The starting design is an antibody Fv modelled against a fibronectin type-III domain-containing protein from cartilaginous fish (Chondrichthyes), where it lies across several strands and their adjoining loops. All structures and binding outcomes described here come from computation rather than experiment.

Target sequence: HCYLTRLLFLHPEPPDTPTNVQLSVTSSTSLTVTFEEPLCVNSAIVTRYKVEWSCHKDFTPLCGVIIMHNLSTLNCPITGLLTGKEYYIRVSAANMKGWGAPQASTPPFAAPSSE

Starting design: VH: EVKLHQSGAELVNPGASVKISCKAPGYGFADDNMEWVKQRPGHGLEWIGEIYPEKGLTNYNEKFKDKATFTADTSSNTAYMQLSSLTSDDSAVYYCAKEEFRYWGQGTTVTVSS VL: DIELTQSPSSMYASLGERVTITCKASQDIENYLNWFQQKPGKSPKTLIYHTDKLGDGVPSRFSGSGSGQDYSLIISSLEFEDMGIYYCLQYFSREKTFGGGTKLELK

This is the structural model for those sequences.
């Protein structure tokens, strides 16, 4: 359905959400999110990803953001976090038309820990 | 080509403040980080920190958290760094950079008089 | 903080020589490392991003390699225009750090 609709209109839009957004604990002060490209890039190549994190499930306010320009490895370490603190993470993709909708991680939050 | 244009050289007194501007082209300013870098003669490059202009979200090198303050004006595509309580150690060339340091400003020389 | 140690701090090399500059991180930085060149009186210029990706307009004689804590910048055949100072930068951590620089001069 997505590809058929896109062929009929042939103009760029922001990308769909990234896929397979996985969150893991990587140290007592760090988390790592990994993800895959959107299923539909909407007639323009993806140029960037944005990784946002927050202590709040509605992401208001944000605690931080990383803009990724390297697209060869879709892996984002998030360092300098408080041990035991729960963080929500989401990832968005952008093309020449701007940022698409974010995809929340699975699990939806994690807390850095040594174990 | 992306060109970042910084404000001109500053000669300032000890204890004063200075505000350096960095103007970006009209695309992509708000939704990507602006980086700030210090270079003293013979000391190489030091990362001062960054600002994400859309949200005003800042991230400072701990060494500079009490020295530098970042702001941004998305309507003019201009980022600012204010340096406070200037001493001779603050005499340096200061650069802005964007897109993971792929594009750099021309540098702003700050000289703190004795 | 993640510290980067560049080696050598300065060197002399001849035209056509293969030059290797190293950058050692105090911990695994998972290839989050860039290389820059700075010529006298100029702003730094990106040569290599993310360990081994060639920057736009950068001659193919430049290459990068490495993993974990150990990274290298290689100039396969030195040219006169390659003189200057070379810096590495890690961006694995949110607090980014530069190496101390390597000054490259013609013998």
């Amino acid at each position: 359905h997505c590809y058929l609709t896109r062929l009929l209109f042939l103009h760029p839009e922001p990308p769909d959400t990234p896929t397979n957004v996985q969150l893991s604990v990587t140290s007592s002060t760090s988390l790592t999110v990994t993800f895959e490209e959107p299923l539909c890039v909407n007639s323009a190549i993806v140029t960037r990803y944005k990784v946002e994190w927050s202590c709040h499930k509605d992401f208001t306010p944000l605690c931080g953001v990383i803009i990724m320009h390297n697209l060869s490895t879709l892996n984002c370490p998030i360092t300098g976090l408080l041990t035991g603190k729960e963080y929500y993470i989401r990832v968005s993709a952008a093309n020449m038309k701007g940022w698409g909708a974010p995809q929340a991680s699975t699990p939806p939050f994690a807390a850095p820990s040594s174990e | 080509e992306v060109k970042l244009h910084q404000s001109g050289a500053e000669l300032v007194n000890p204890g004063a403040s200075v505000k350096i501007s960095c103007k970006a082209p009209g695309y992509g300013f708000a939704d990507d980080n602006m980086e700030w870098v210090k270079q003293r003669p013979g000391h190489g490059l030091e990362w001062i920190g960054e600002i994400y202009p859309e949200k005003g979200l800042t991230n400072y090198n701990e060494k500079f958290k009490d020295k530098a303050t970042f702001t941004a004006d998305t309507s003019s595509n201009t980022a600012y760094m204010q340096l406070s309580s200037l001493t001779s150690d603050d005499s340096a060339v200061y650069y802005c950079a964007k897109e993971e340091f792929r594009y750099w400003g021309q540098g702003t020389t700050v000289t703190v008089s004795s | 903080d993640i510290e980067l140690t560049q080696s050598p701090s300065s060197m002399y090399a001849s035209l056509g020589e293969r030059v290797t500059i190293t950058c050692k991180a105090s911990q695994d930085i998972e290839n989050y490392l860039n290389w820059f060149q700075q010529k006298p009186g100029k702003s730094p210029k990106t040569l290599i991003y993310h360990t081994d990706k060639l920057g736009d307009g950068v001659p193919s004689r430049f290459s990068g390699s490495g993993s974990g804590q150990d990274y290298s910048l290689i100039i396969s055949s030195l040219e006169f225009e390659d003189m200057g100072i070379y810096y590495c930068l890690q961006y694995f951590s949110r607090e980014k750090t530069f190496g101390g620089g390597t000054k490259l001069e013609l013998k």

Residues are numbered sequentially along each chain; binder residues carry the prefix VH or VL, and all others belong to the target. In CDR-H1, VH Asp31 forms a salt bridge with Arg48 and hydrogen-bonds to Trp99, while VH Asp32 reaches Ile67 and His69. CDR-H2 covers the stretch from Leu62 to Ile67, and VH Glu99 and VH Glu100 of CDR-H3 rest against His69. The VL loops meet Trp53, Asn70, Asn75, Pro77 and Thr79. Each variant is made from, and compared with, the best design so far, termed the template.

Per the model, VH Y52L with VL Y32H probably enhances recognition of the target. The smaller VH Leu52 keeps Val65 but releases Ile67, and VL His32 stays against Pro77 without tyrosine's hydrogen bond to the Asn75 backbone. VH Glu99 leaves His69, but Arg48 gains a backbone hydrogen bond from VH Asp31 and a salt bridge with VH Asp32, which may explain the improvement. Both mutations enter the template.

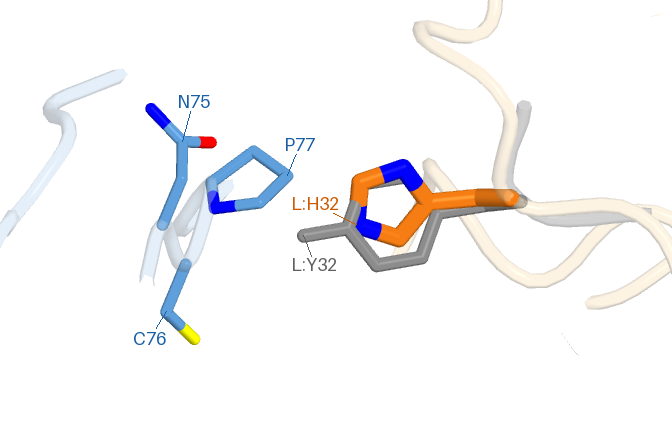
VL Y32H beside Asn75, Cys76 and Pro77, with the old side chain gray, the new one orange and target residues blue. Dashes in these pictures mark polar contacts in a single prediction; only those that persist from model to model count as bonds in the text.

The variant combining VH L52S and VH E100D is predicted to perform far worse than the template. VH Ser52 only grazes Val65, although the shorter VH Asp100 still meets His69. The salt bridge from VH Asp32 to Arg48 disappears, and VH Lys55 comes near the like-charged Arg90. Poorer nonpolar cover and less favorable electrostatics could both contribute.

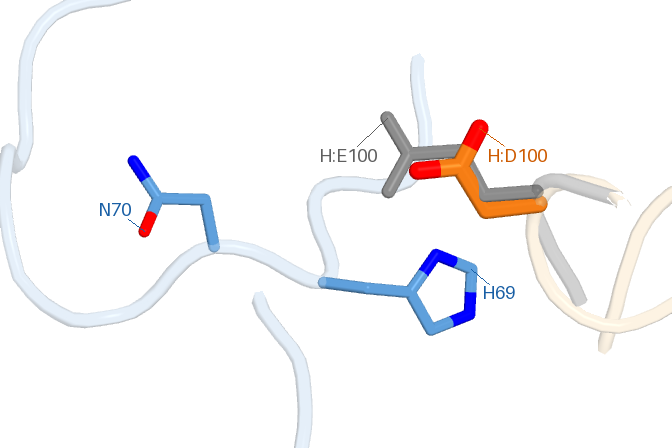
VH E100D with His69 and Asn70.

VH E100Y probably lowers affinity sharply, according to the model. The glutamate lay against His69, whereas the tyrosine variant cannot be placed reliably on the target. A flexible acid plausibly suits this histidine better than a bulky, neutral ring does.

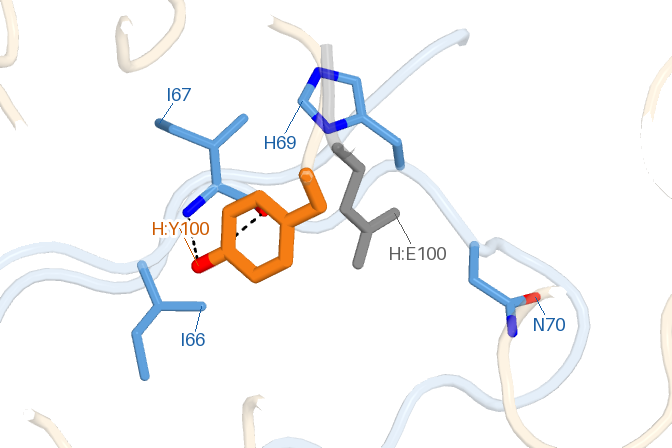
VH E100Y with Ile66, Ile67, His69 and Asn70.

For the VH N33M variant, predicted binding is on par with that of the template. The asparagine in CDR-H1 only brushed Ile67; methionine settles against Val65, and VH Glu99 regains His69. A nonpolar side chain seems tolerated here, but the added contacts bring no clear benefit, and the template is unchanged.

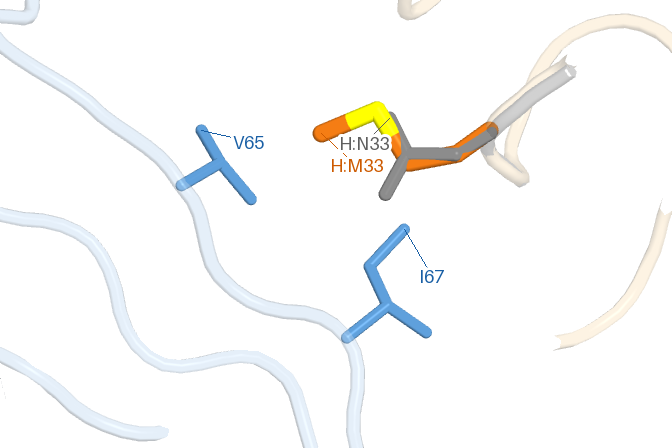
VH N33M with Val65 and Ile67.

In the model, VH D31G together with VL E30W probably impairs recognition severely. Glycine removes the carboxylate that engaged Arg48 and Trp99, while tryptophan puts a large ring where glutamate just reached Asn75. No dependable binding arrangement emerges, and this pair alone cannot show which mutation is responsible.

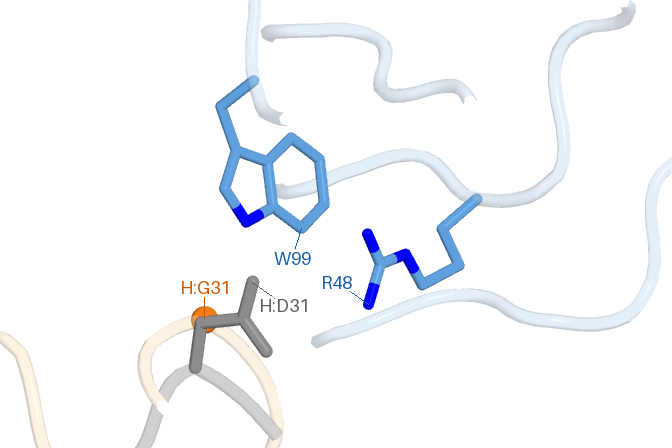
VH D31G with Arg48 and Trp99.

Against the target, the VH D31N variant is expected to fare far worse than the template. Asparagine has nearly the shape of aspartate and can still form hydrogen bonds, yet the complex becomes uncertain. This points to the negative charge, and its salt bridge with Arg48, as the feature that matters.

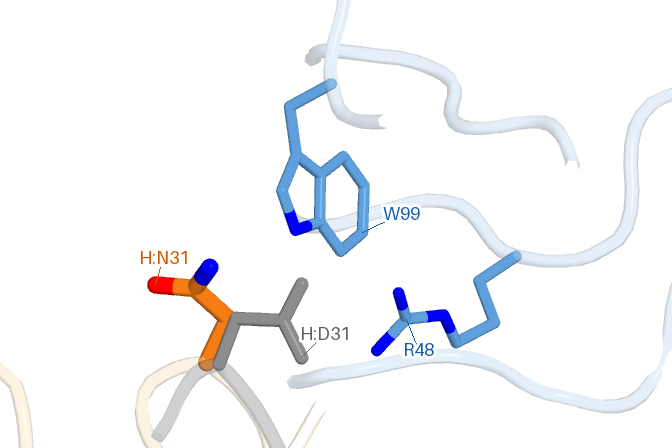
VH D31N, laid onto the template's pose, with Arg48 and Trp99.

Per the model, VL E30Y probably reduces affinity by a wide margin. The CDR-L1 glutamate was only marginally in touch with Asn75, and tyrosine makes no lasting contact. So small a difference in contacts does not explain the loss. It does suggest that the aromatic residue in the earlier VL E30W pair may have been harmful too.

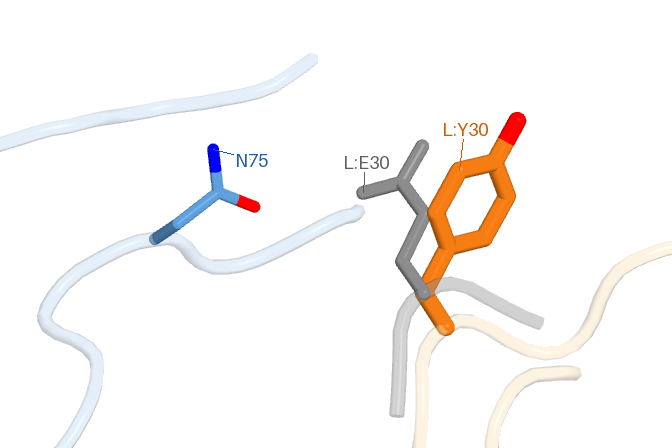
VL E30Y with Asn75.

With VH D31S, computed binding is much weaker than that of the template, and the Fv has no well-defined placement. Serine offers a hydroxyl but is shorter than aspartate and uncharged. As with asparagine, polarity alone appears insufficient beside Arg48 and Trp99.

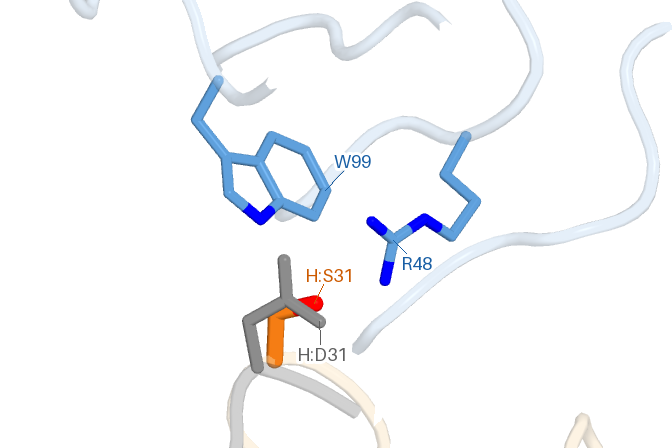
VH D31S, laid onto the template's pose, with Arg48 and Trp99.

The model indicates that VH L57S greatly impairs recognition. In the template, this CDR-H2 leucine lies over Leu62, Gly64 and Val65; with serine, the docking is no longer trustworthy. A small polar residue presumably leaves this hydrophobic patch without a partner.

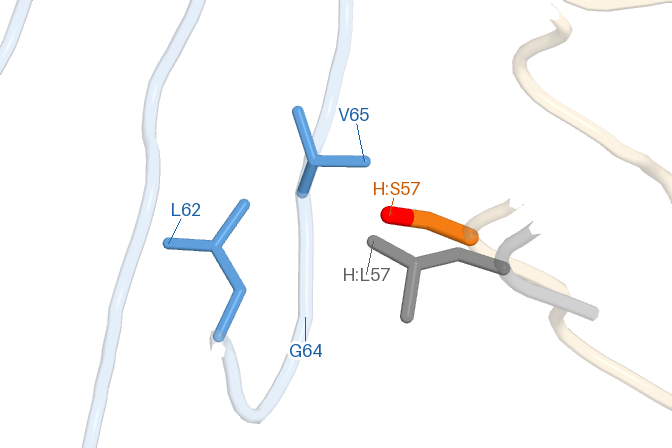
VH L57S with Leu62, Gly64 and Val65.

The variant carrying VH E100L and VL S93L is predicted to fall far below the template. Leucines replace the acid against His69 and a serine at the edge of Thr79, and the model cannot settle on a complex. The result fits a need for glutamate at VH position 100, though the VL mutation may share the responsibility.

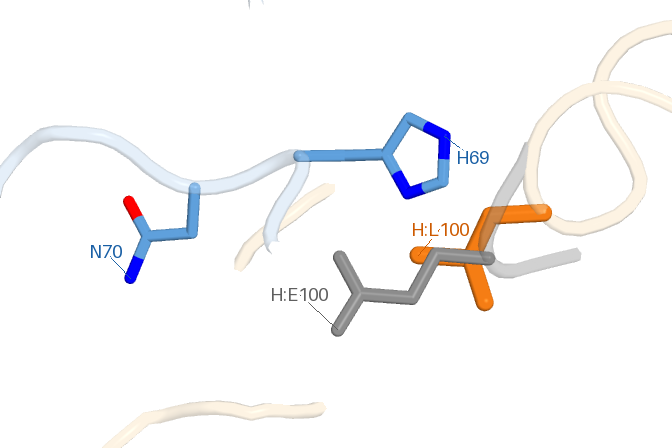
VH E100L with His69 and Asn70.

Per the model, VH N33L probably boosts affinity. Leucine turns the glancing contact with Ile67 into proper hydrophobic packing. Around it, VH Asp31 adds a backbone hydrogen bond to Trp99, VH Asp32 lies against Ile67, and VH Glu99 returns to His69. Since methionine went to Val65 without benefit, the advantage probably comes from the fit of branched leucine against Ile67. This variant becomes the template.

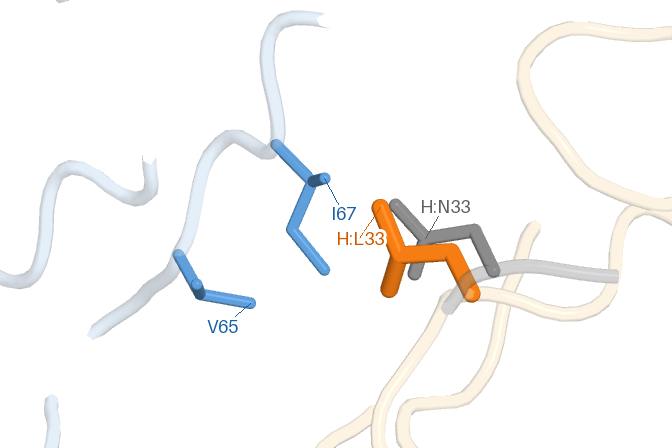
VH N33L with Val65 and Ile67.

For the reversion VL H32Y, modelled binding is about equal to that of the template. Tyrosine keeps the Pro77 contact and hydrogen-bonds to the backbone and side chain of Asn75, while VL His50 bonds to Thr73. These additions bring no net gain, so either ring seems adequate, and histidine stays. This hints that VH Y52L drove the first improvement, although the background now differs.

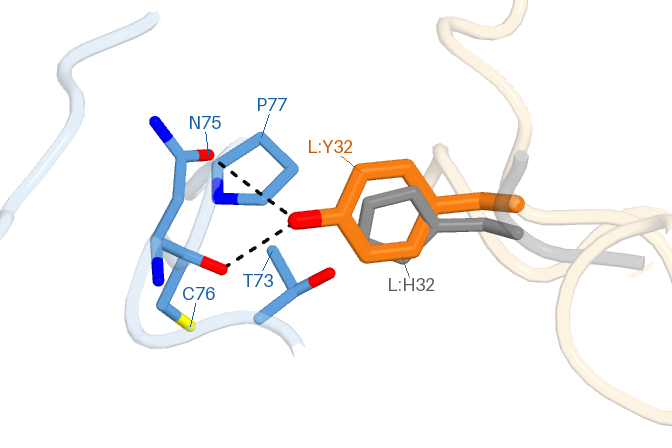
VL H32Y with Thr73, Asn75, Cys76 and Pro77.

VH D32E with VH E100L is predicted to impair recognition heavily. VH Asp32 linked Arg48, Ile67 and His69, and VH Glu100 by now hydrogen-bonds to the His69 backbone. Lengthening one acid and removing the other leaves no credible model of the complex. Because VH E100L also appeared in an earlier poor variant, the cost of VH D32E itself is unknown.

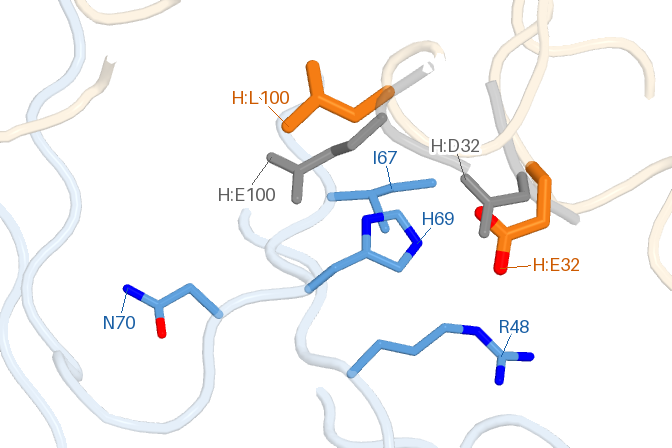
VH D32E and VH E100L with Arg48, Ile67, His69 and Asn70.

The variant with VH E99Y and VL S93L performs worse than the template in the prediction. VH Tyr99 gives up His69 and only skims Arg48, while VL Leu93 moves from the edge of Thr79 onto Ile66 and Pro77. The Fv is repositioned: VH Leu57 reaches Cys63, the VH Asp31 backbone bonds to Lys50, and VH Asp32 trades Ile67 for a hydrogen bond to Trp99. These gains apparently cannot offset VH Asp31 losing its Arg48 salt bridge and its side-chain bond to Trp99.

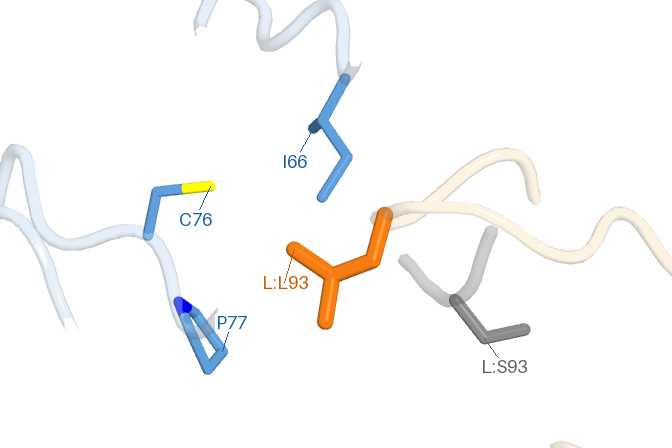
VL S93L with Ile66, Cys76 and Pro77, the old binder laid onto the new pose.

Per the model, VH E99G with VL R94L probably lowers affinity substantially. Glycine keeps little of the His69 contact. VL Leu94 retains arginine's contact with Trp53 and backbone hydrogen bond to Thr79, but packs against Ile66 in place of Thr79, and VH Glu100 gains a bond to the Asn70 backbone. These modest changes hardly account for the drop; a more flexible CDR-H3 or the loss of arginine's charge beside the Trp53 ring might contribute.

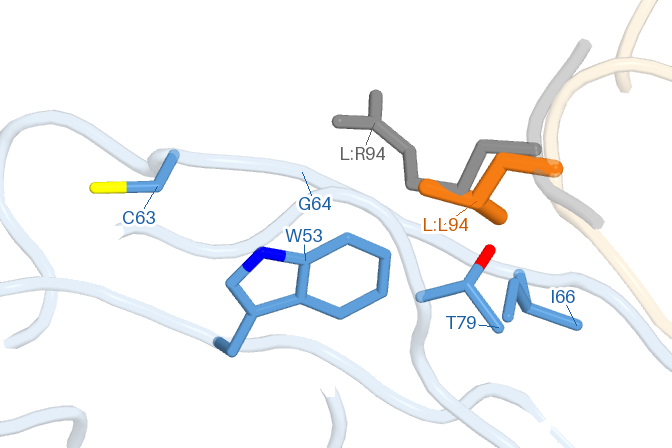
VL R94L with Trp53, Cys63, Gly64, Ile66 and Thr79.

When VH F101I is combined with VL E95L, predicted binding is stronger than that of the template. Neither position holds a persistent contact with the target before or after, but neighboring VH Glu100 gains a hydrogen bond to the His69 side chain. The effect is presumably indirect, perhaps through the seating of CDR-H3 and CDR-L3, and cannot be assigned to either mutation. Both are carried forward.

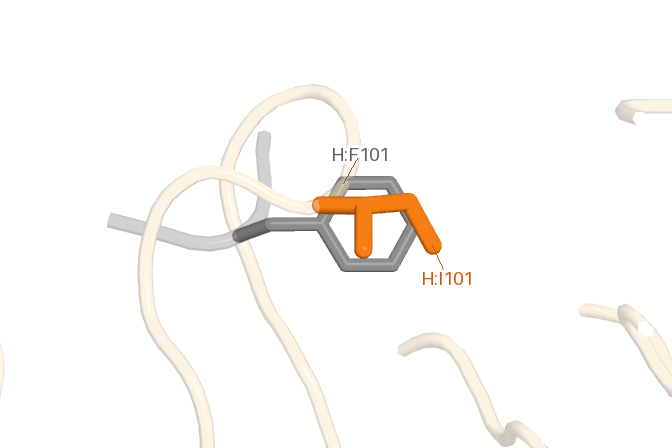
VH F101I, with no target residue close enough to be drawn.

The model suggests that VH D31E with VH E99L strongly impairs recognition. VH Glu31 still lies against Trp99 and hydrogen-bonds to it, but loses the backbone bond there and the Arg48 salt bridge. VH Leu99 withdraws from His69, and VH Glu100 loses its bond to that side chain. Length may therefore matter as well as charge at VH position 31, although both mutations could contribute.

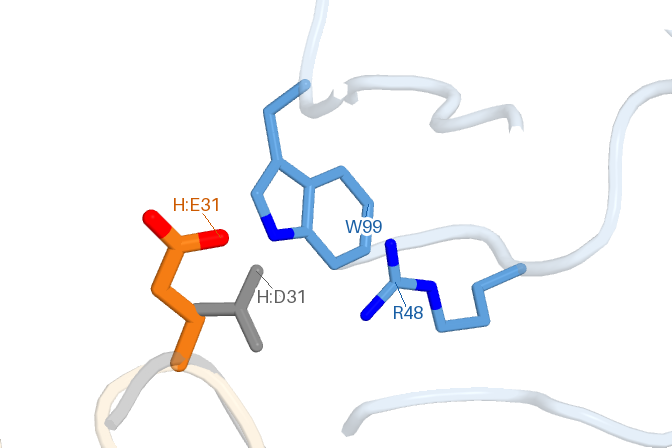
VH D31E with Arg48 and Trp99.

The best design overall carries VH N33L, VH Y52L, VH F101I, VL Y32H and VL E95L. Its interface is modelled with confidence, and it is predicted to bind far better than the starting design.

Final design: VH: EVKLHQSGAELVNPGASVKISCKAPGYGFADDLMEWVKQRPGHGLEWIGEILPEKGLTNYNEKFKDKATFTADTSSNTAYMQLSSLTSDDSAVYYCAKEEIRYWGQGTTVTVSS VL: DIELTQSPSSMYASLGERVTITCKASQDIENHLNWFQQKPGKSPKTLIYHTDKLGDGVPSRFSGSGSGQDYSLIISSLEFEDMGIYYCLQYFSRLKTFGGGTKLELK

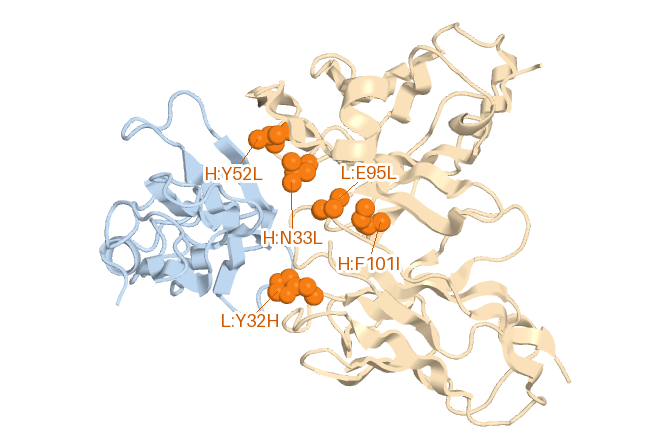
The whole final complex, with the target pale blue, the binder pale orange and side chains that differ from the start as orange spheres.

For this target, the predictions favor acidic side chains at Arg48 and His69, with aliphatic ones over the hydrophobic stretch from Leu62 to Ile67. VH Asp31 has the clearest support, pairing with Arg48 and holding Trp99, while VH Asp32 spans Arg48 and His69, and VH Glu99 and VH Glu100 attend His69. Leucine suits VH position 33 against Ile67 and VH position 57 over Leu62, Gly64 and Val65, and it accompanies a predicted gain at VH position 52. In VL, histidine or tyrosine serves at position 32 against Pro77, with VL His50 at Asn70, VL Phe92 at Pro77 and Thr79, and VL Arg94 at Trp53 and Thr79 completing the interface. Just behind the contact surface, VH Ile101 and VL Leu95 are favored as a pair.

The predictions argue against neutral residues at VH position 31, serine in place of the CDR-H2 leucines, and aromatic residues at VL position 30 or VH position 100. Every variant that replaces VH Glu99 or VH Glu100 is computed to bind less well, though most carry a second mutation. Extra contacts alone are a poor guide, and the favored designs are those that improve nonpolar fit while keeping the acids in place at Arg48 and His69.